Antibody edits against Leuconostoc ArdA

The site on the antirestriction protein ArdA from Leuconostoc posed a mixed chemical problem: hydrophobic helical surface lay beside charged side chains and a short polar loop. The binder was an antibody Fv, with its heavy chain (HC) and light chain (LC) each numbered sequentially. All structures and effects on binding came from computation, and none was measured.

Target sequence: MIKFSEIKIFVGAVNVPSLGQWFTLPVSPNRVTQVLTEKGAIGSGTGNEEIIISDYEAPFKIDPYESIVKLNNMVESAKRAVENGVDEQTLADLYSHG

Starting design: VH: DVQLQESGPSLVKPSQTLSLTCSVTGDSVTNNYWSWIRKFPGNRLEYMGYVDKDGSTYYNPSLKSRISITRDTSKNQYYLDLNSVTTEDTATYYCANNNPGYWGQGTLVTVSA VL: DIVLTQSPATLSVTPGNSVSLSCRASQSVDIFLHWYQQKSHESPRLLIKFISIRVSGIPSRFSGSGSGTDFTLSINSVETEDFGMYFCQQLLDVPTTFGGGTKLEIK

Predicted starting complex, target first:
């Protein structure tokens, strides 16, 4: 099972989803924007500001248009709960079904 | 089914160490998080700490210098030691697993001169 | 510490009627809230985990709801075996904490 501390997302531009980078969660949305801008995937007169999560390594399904802020919060809360003795597999199963 | 049973003294003198045993059946102490929780007079519950699947421990900061939780995998038991007790440690002590939430019957420990 | 405030402290009900028990947290506990039942001379029993998920074997008359800081345990058509204490527990932050409990008693 992929641990909540090991969750990664591949974020790319909507129009070229393979042009992007892997990020380990949590990651600042500003950092994601900065990296994709530096790669020429978004911005710079293209008019393309939209990003997509085109791949991931996680113990639950991630929607391609899911909010990075919401994912960060969920991952941080899950990691804290696991430290409190919540079973990591049980929590992963909960997120997988919901 | 998982069953937990507390055992140990019902009376402990102030300044001594309170020592309790939890005997586990129906699961291994290496398979889950195994906890101690106490209920004070007046129904206030306090989470004391746990031992994890790999033997790592967590202790409530309010008890950190006084508490030790250990286990014996060959006996399928885990233990609470609470040092330097006072009358404020009088409570019903429960062993429990946190997932899926089985609790022992509890044992009342009175701290009194 | 995250404080959980349960209300009412005592709730008197005639069997067959429905009740709601409140648990309010001093700050968000996200989904990490459990409900326990403890009958006289028995150990606590986990009823509901993660706000709303009934533990296997718990009757469907028990349900949980709420979000963030405001949570409710509902019992539809209370039965005589339901009388006792009910506690909420948060598992988001160390130390994990419990509410002060609600006593459900016969009217």
């Amino acid at each position: 099972m992929i641990k909540f501390s090991e969750i990664k997302i591949f974020v790319g531009a909507v129009n070229v989803p393979s042009l992007g980078q892997w990020f380990t969660l949590p990651v600042s949305p500003n950092r994601v924007t900065q990296v994709l801008t530096e790669k020429g995937a978004i911005g710079s007169g293209t008019g393309n500001e939209e990003i997509i999560i085109s791949d991931y390594e996680a113990p639950f399904k991630i929607d391609p248009y899911e909010s990075i802020v919401k994912l960060n919060n969920m991952v941080e809360s899950a990691k804290r709960a696991v430290e409190n003795g919540v079973d990591e597999q049980t929590l992963a199963d909960l997120y997988s079904h919901g | 089914d998982v069953q937990l049973q507390e055992s140990g003294p019902s009376l402990v003198k102030p300044s001594q160490t309170l020592s309790l045993t939890c005997s586990v059946t129906g699961d291994s102490v290496t398979n889950n998080y195994w906890s101690w929780i106490r209920k004070f007079p007046g129904n206030r519950l306090e989470y004391m700490g746990y031992v994890d699947k790999d033997g790592s421990t967590y202790y409530n900061p309010s008890l950190k210098s006084r508490i030790s939780i250990t286990r014996d995998t060959s006996k399928n038991q885990y233990y609470l030691d609470l040092n330097s007790v006072t009358t404020e440690d009088t409570a019903t002590y429960y062993c429990a697993n946190n997932n899926p939430g089985y609790w022992g019957q509890g044992t009342l420990v009175t701290v009194s001169a | 510490d995250i404080v959980l405030t349960q209300s009412p402290a005592t709730l008197s009900v005639t069997p067959g009627n429905s009740v709601s028990l409140s648990c309010r947290a001093s700050q968000s506990v996200d989904i990490f809230l459990h409900w326990y039942q403890q009958k006289s001379h028995e150990s606590p029993r986990l009823l509901i985990k993660f706000i709303s998920i009934r533990v296997s074997g718990i009757p469907s008359r028990f349900s949980g709801s709420g979000s963030g800081t405001d949570f409710t345990l509902s019992i539809n058509s209370v039965e005589t075996e339901d009388f006792g204490m009910y506690f909420c527990q948060q598992l988001l932050d160390v130390p994990t904490t419990f509410g002060g409990g609600t006593k459900l008693e016969i009217k």

Candidate 1. Isoleucine in place of LC Phe50 (CDR-L2) decreased predicted affinity. The phenyl ring had rested on target Val86 and Leu94, and the variant could not be docked reliably. The smaller side chain may have covered that patch less well in this background.

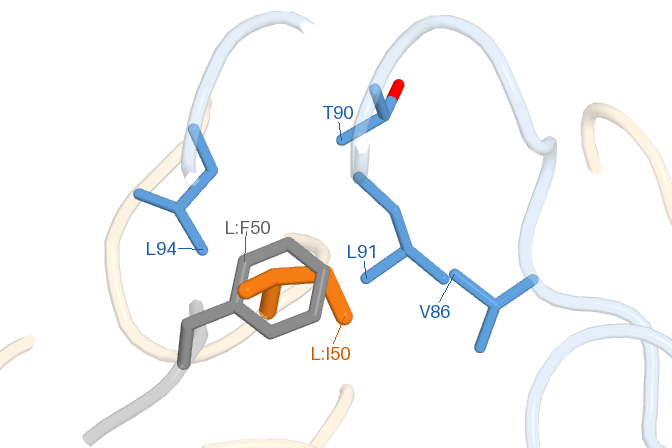
Isoleucine in place of LC Phe50 near target Val86 and Leu94, with the old side chain gray, the new one orange and target residues blue. Throughout, dashed lines are the polar contacts of just the one model drawn; the text counts only contacts that most of the models share.

Candidate 2. Isoleucine in place of LC Phe32 (CDR-L1), with proline in place of LC Leu91 (CDR-L3), came out behind in the prediction. The ring had covered target Ser77, Ala81 and Leu91, while the leucine touched target Val86 and hydrogen-bonded through its backbone to target Asn84. No dependable pose emerged, and either edit could have been responsible.

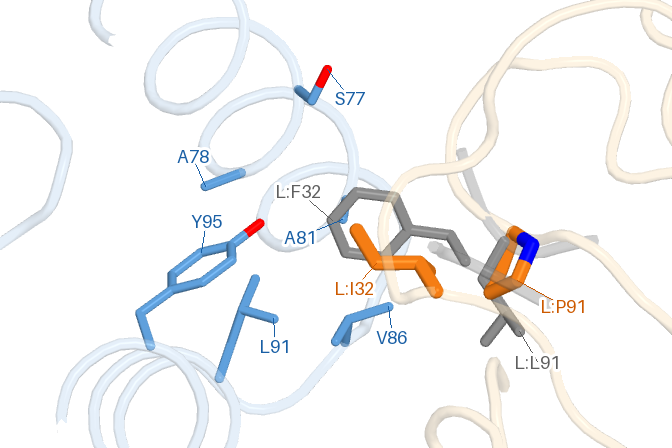
Isoleucine at LC 32 and proline at LC 91, with target Ser77, Ala81, Val86 and Leu91.

Candidate 3. Glutamate in place of HC Asn99 (CDR-H3) was predicted to be beneficial and gave the current lead. Asparagine had contacted target Asp87 and hydrogen-bonded to Thr90. Glutamate merely grazed Thr90, and HC Tyr50 lost its contact with target Asn84, so the contacts did not explain the gain.

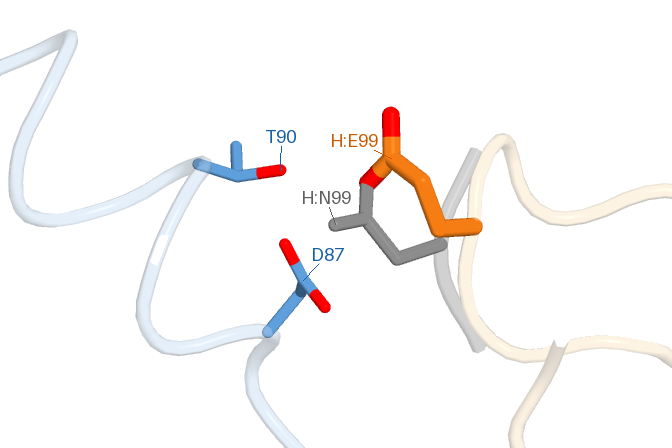
Glutamate in place of HC Asn99, beside target Asp87 and Thr90.

Candidate 4. With proline in place of LC Leu92 (CDR-L3), predicted affinity decreased sharply. Leucine had lain against target Ser77 and Arg80, and the variant had no trustworthy pose. Proline restricts the backbone and may have distorted this contact-rich loop.

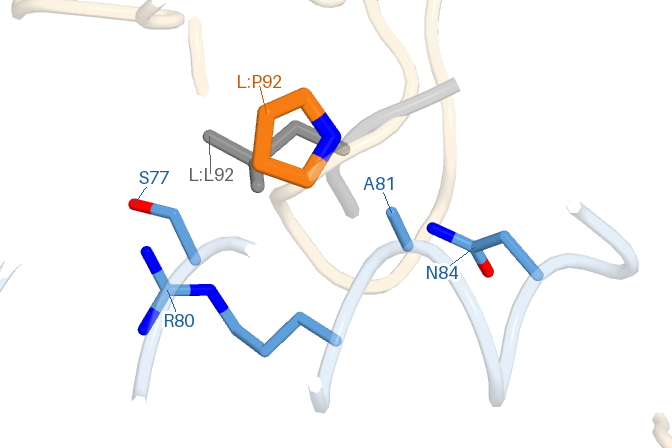
Proline in place of LC Leu92, near target Ser77 and Arg80.

Candidate 5. Glutamate in place of HC Tyr50 (CDR-H2) and glutamine in place of LC Phe32 were together predicted to be neutral, and were not kept. The pose shifted, however. Glutamate hydrogen-bonded to target Ser28 and Asn30, where tyrosine had engaged Gly85 and the Glu83 backbone. Glutamine left the phenylalanine's patch for target Ser67 and Val69.

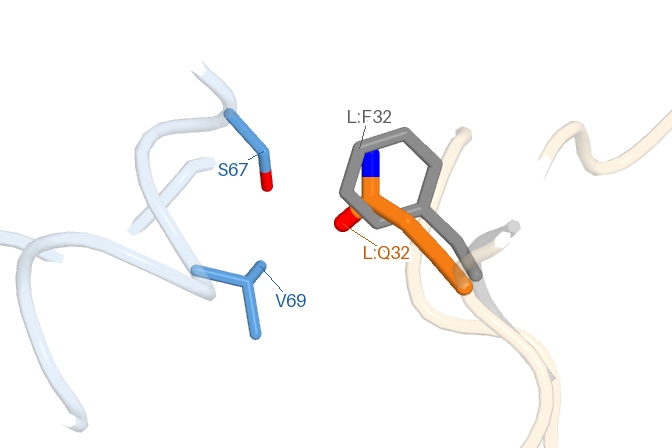
Glutamine in place of LC Phe32 by target Ser67 and Val69, with the old binder laid onto the new pose.

Candidate 6. Isoleucine in place of both LC Phe32 and LC Pro95 (CDR-L3) underperformed badly in silico. The ring that met target Ala81 and Leu91 was gone, and docking became uncertain. The proline had made no consistent contact but may have shaped its loop.

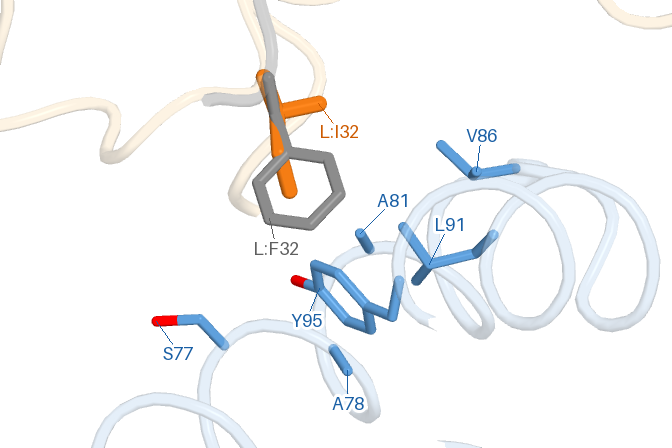
Isoleucine in place of LC Phe32 near target Ala81 and Leu91, laid onto the earlier pose.

Candidate 7. Tyrosine in place of LC Asp30 (CDR-L1) was expected to give a weaker binder. Aspartate had hydrogen-bonded to target Ser77, whereas tyrosine met target Met74, Leu94, Tyr95 and Gly98 in a different pose. The new packing apparently did not compensate for the rearrangement.

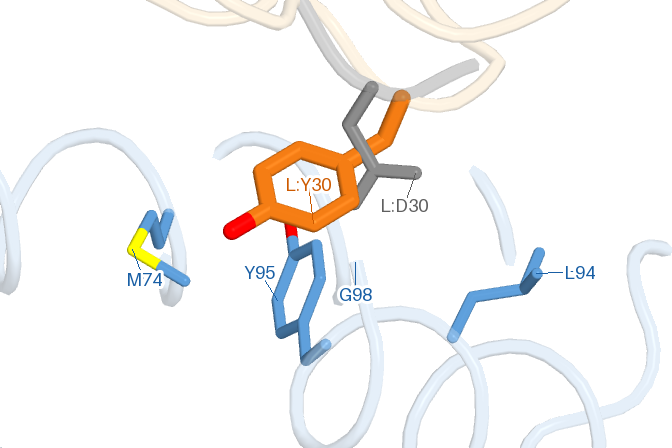
Tyrosine in place of LC Asp30 by target Met74, Leu94, Tyr95 and Gly98, with the old binder laid onto the new pose.

Candidate 8. Leucine in place of HC Glu99 was predicted to be deleterious. Glutamate had only brushed target Thr90, yet the leucine variant found no reliable pose. A nonpolar side chain may have suited this polar edge poorly.

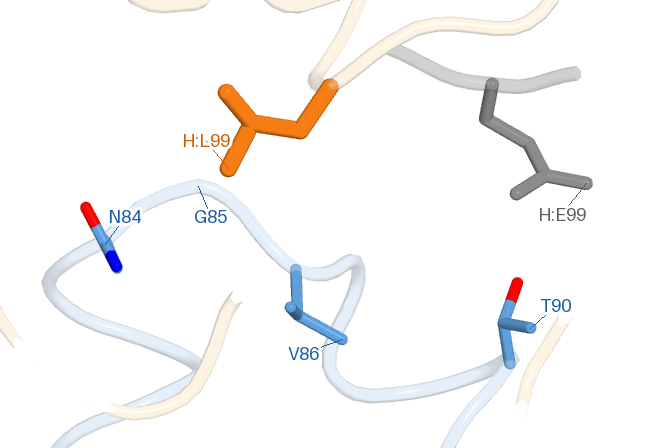
Leucine in place of HC Glu99 near target Gly85 and Thr90, laid onto the earlier pose.

Candidate 9. Aspartate in place of HC Tyr33 (CDR-H1), arginine in place of HC Tyr50, leucine in place of LC Phe32 and isoleucine in place of LC Asp93 (CDR-L3) came out far behind in the prediction. The edits removed both tyrosines from target Gly85, the ring from target Ala81 and a salt bridge to target Arg80. No credible pose remained, and the losses could not be separated.

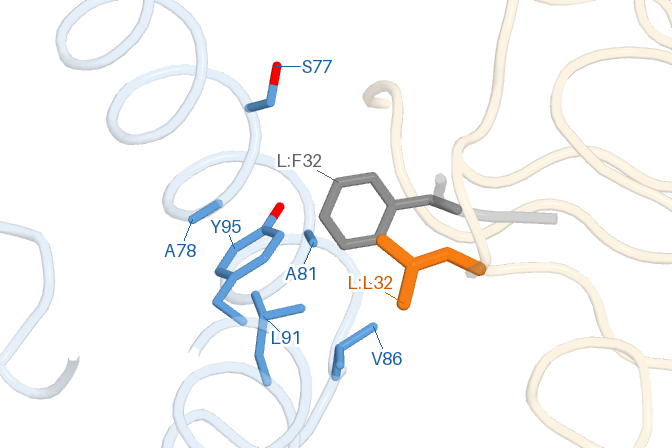
Leucine in place of LC Phe32, with target Ser77, Ala81 and Leu91.

Candidate 10. Predicted affinity decreased steeply with leucine in place of HC Lys53 (CDR-H2), and the pose was unresolved. Lysine had formed a salt bridge with target Asp87, which leucine could not. This lead's particular arrangement may have depended on that pairing.

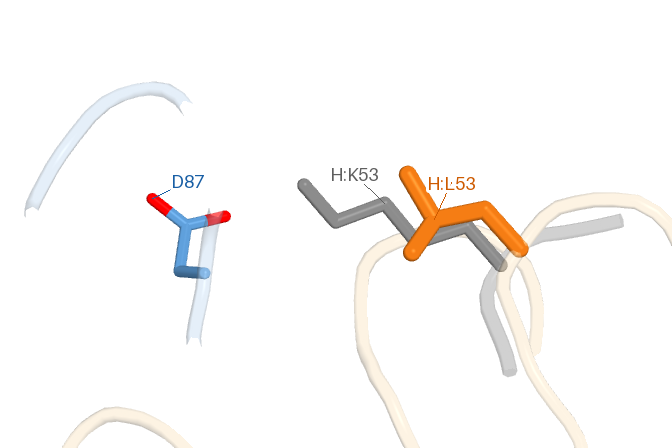
Leucine in place of HC Lys53, beside target Asp87.

Candidate 11. Glutamate in place of HC Asp54 (CDR-H2), arginine in place of HC Asn98 (CDR-H3), serine in place of HC Glu99 and asparagine in place of LC Asp93 were expected to make a much weaker binder. HC 54 and 99 had made little or no contact, but HC Asn98 had hydrogen-bonded to the target Gly85 backbone and LC Asp93 had paired with target Arg80. Disturbing those bonds might explain the lack of a dependable pose.

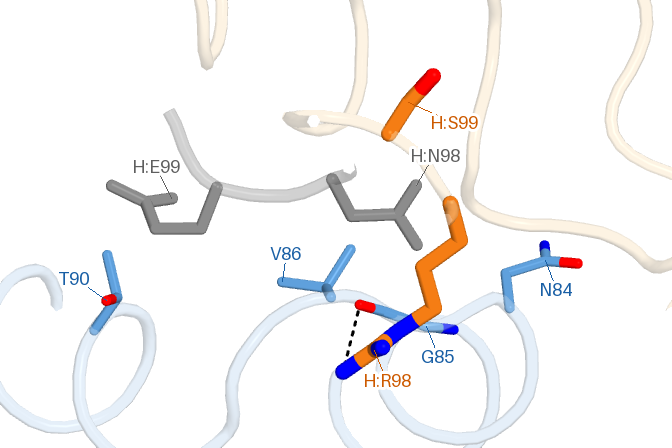
Arginine at HC 98 and serine at HC 99, near target Asn84, Gly85 and Thr90.

Candidate 12. Isoleucine in place of LC Phe50, with lysine in place of LC Val94 (CDR-L3), outperformed the current lead in silico and replaced it. Isoleucine retained the contacts with target Val86 and Leu94. Valine had touched target Asn84, while lysine reached Arg80 and formed a salt bridge with Glu83. HC Tyr33 and Tyr50 now packed against target Glu83, and HC Lys53 left target Asp87 to sit near the like charge of target Lys3. Since isoleucine alone had fallen behind, lysine was the likelier contributor, although the backgrounds differed.

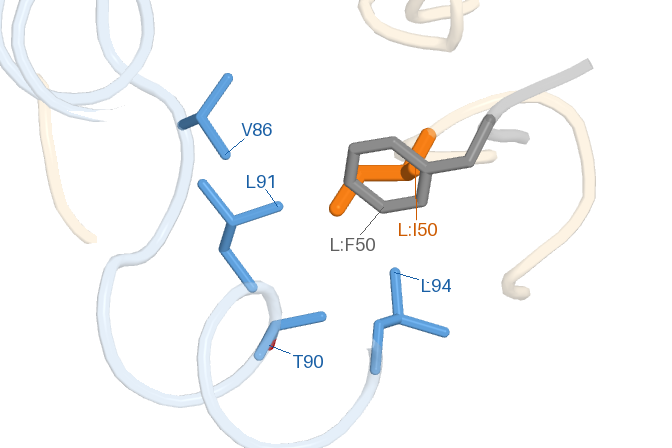
Isoleucine in place of LC Phe50, with target Val86, Thr90, Leu91 and Leu94.

Candidate 13. Tyrosine in place of LC Phe32 and phenylalanine in place of LC Leu92 were predicted to be strongly deleterious. Tyrosine kept the packing on target Ala81 and Leu91 and added a hydrogen bond to Ser77. LC 92 stopped touching target Ser77 but gained a backbone bond to Asn84. HC Tyr50 and Asn98 both lost target Glu83, suggesting that the added bulk displaced the HC.

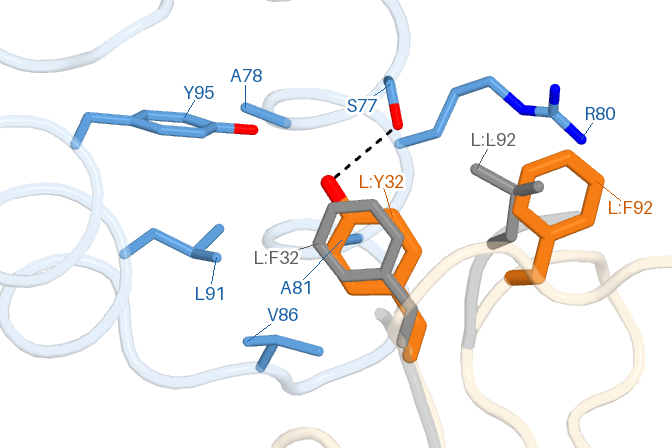
Tyrosine at LC 32 and phenylalanine at LC 92, with target Ser77, Arg80, Ala81 and Leu91.

Candidate 14. Serine in place of HC Asn31 (CDR-H1), aspartate in place of HC Tyr33, asparagine in place of HC Glu99 and phenylalanine in place of LC Ile50 underperformed in silico. HC 31 remained out of contact, HC 99 only skimmed the target, and LC 50 kept its partners. HC 33, 50 and 98 all lost target Glu83, which may have outweighed the contacts that CDR-L1 regained with target Ser77 and Tyr95.

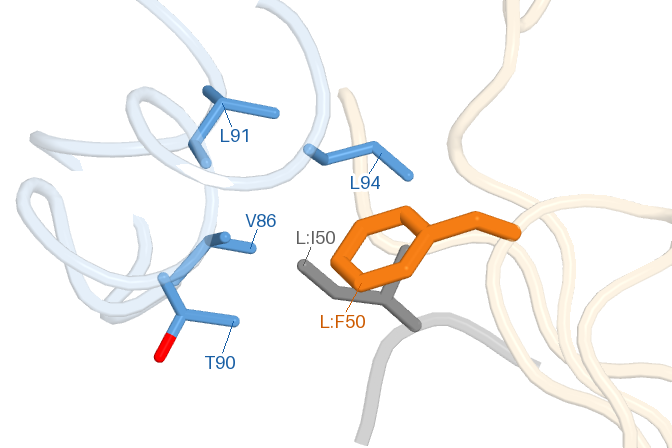
Phenylalanine in place of LC Ile50, by target Val86 and Leu94.

Candidate 15. Proline in place of HC Lys53, with leucine in place of framework LC Lys49, decreased predicted affinity greatly. The edits removed a like charge near target Lys3 but also a hydrogen bond to target Thr90. That lost bond or strain from proline could have left the pose uncertain.

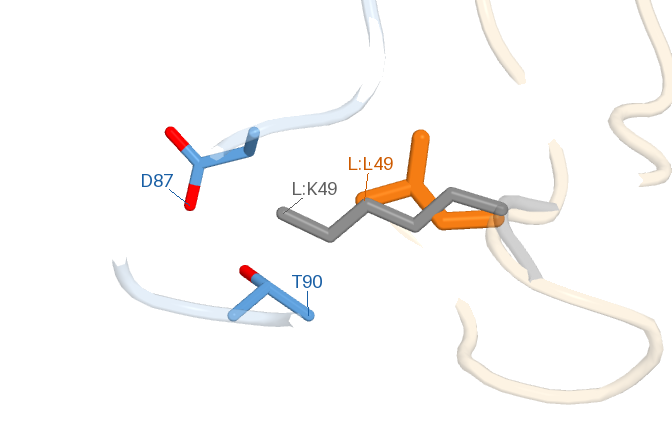
Leucine in place of LC Lys49 near target Asp87 and Thr90, laid onto the earlier pose.

Candidate 16. Arginine in place of HC Asn98, LC Asp93 and LC Lys94, with glutamine in place of HC Glu99, fell far behind in the prediction. The original residues had engaged target Glu83, Asn84, Gly85 and Asp87. No reliable pose was found, perhaps because three bulky cations crowded the loop and its neighbor, target Arg80.

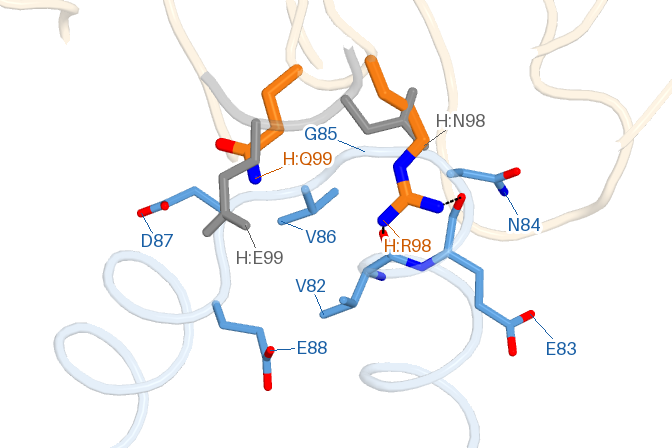
Arginine at HC 98 and glutamine at HC 99, along target Val82 to Glu88.

Candidate 17. Tyrosine in place of HC Lys53, glutamine in place of HC Asn98, threonine in place of HC Glu99 and lysine in place of HC Pro100 (CDR-H3) increased predicted affinity and were all kept. Tyrosine grazed target Lys3 without repelling it. Threonine removed the like charge beside target Asp87 and made a backbone-to-backbone hydrogen bond with Gly85. Glutamine gave up the bond to the target Glu83 backbone, and HC 100 still made no steady contact. Charge relief plausibly helped, but no edit was isolated.

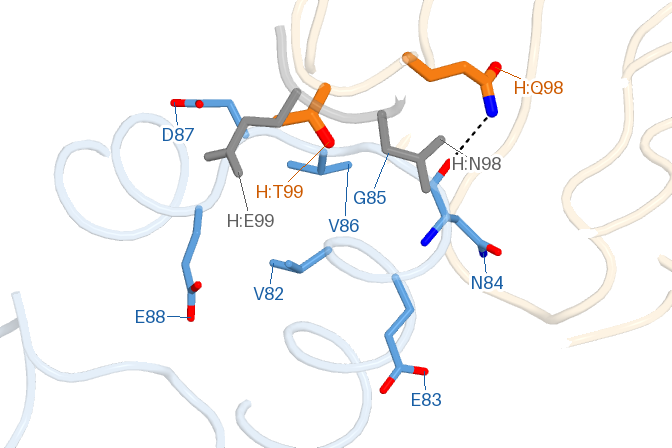
Glutamine at HC 98 and threonine at HC 99, along target Val82 to Glu88.

Candidate 17 was the best design overall and came out far ahead of the start in the prediction, with a moderately confident interface.

Final design: VH: DVQLQESGPSLVKPSQTLSLTCSVTGDSVTNNYWSWIRKFPGNRLEYMGYVDYDGSTYYNPSLKSRISITRDTSKNQYYLDLNSVTTEDTATYYCANQTKGYWGQGTLVTVSA VL: DIVLTQSPATLSVTPGNSVSLSCRASQSVDIFLHWYQQKSHESPRLLIKIISIRVSGIPSRFSGSGSGTDFTLSINSVETEDFGMYFCQQLLDKPTTFGGGTKLEIK

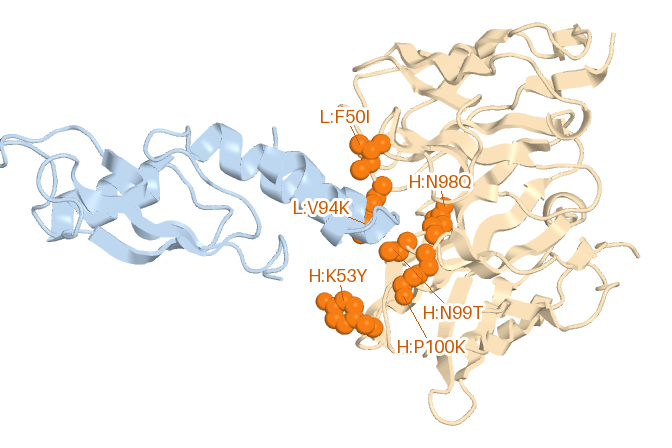
The final complex, with the target pale blue, the binder pale orange and side chains differing from the start as orange spheres.

On the hydrophobic surface, the predictions favored phenylalanine at LC 32 over target Ala81 and Leu91, and a nonpolar side chain at LC 50 over target Val86 and Leu94. They favored an intact CDR-L3 backbone, bonding from LC 91 to 93 to target Arg80 and Asn84. Target Glu83 was best met by lysine at LC 94 and tyrosines at HC 33 and 50. The best design also had lysine at LC 49 bonded to target Thr90, and uncharged polar residues at HC 53 and 99, facing target Lys3 and Asp87.

The predictions disfavored proline at LC 92, tyrosine at LC 30 and leucine at HC 53 or 99. Combinations that added bulk at LC 32 and 92, removed the HC 33 ring or put arginine at HC 98 also fell behind.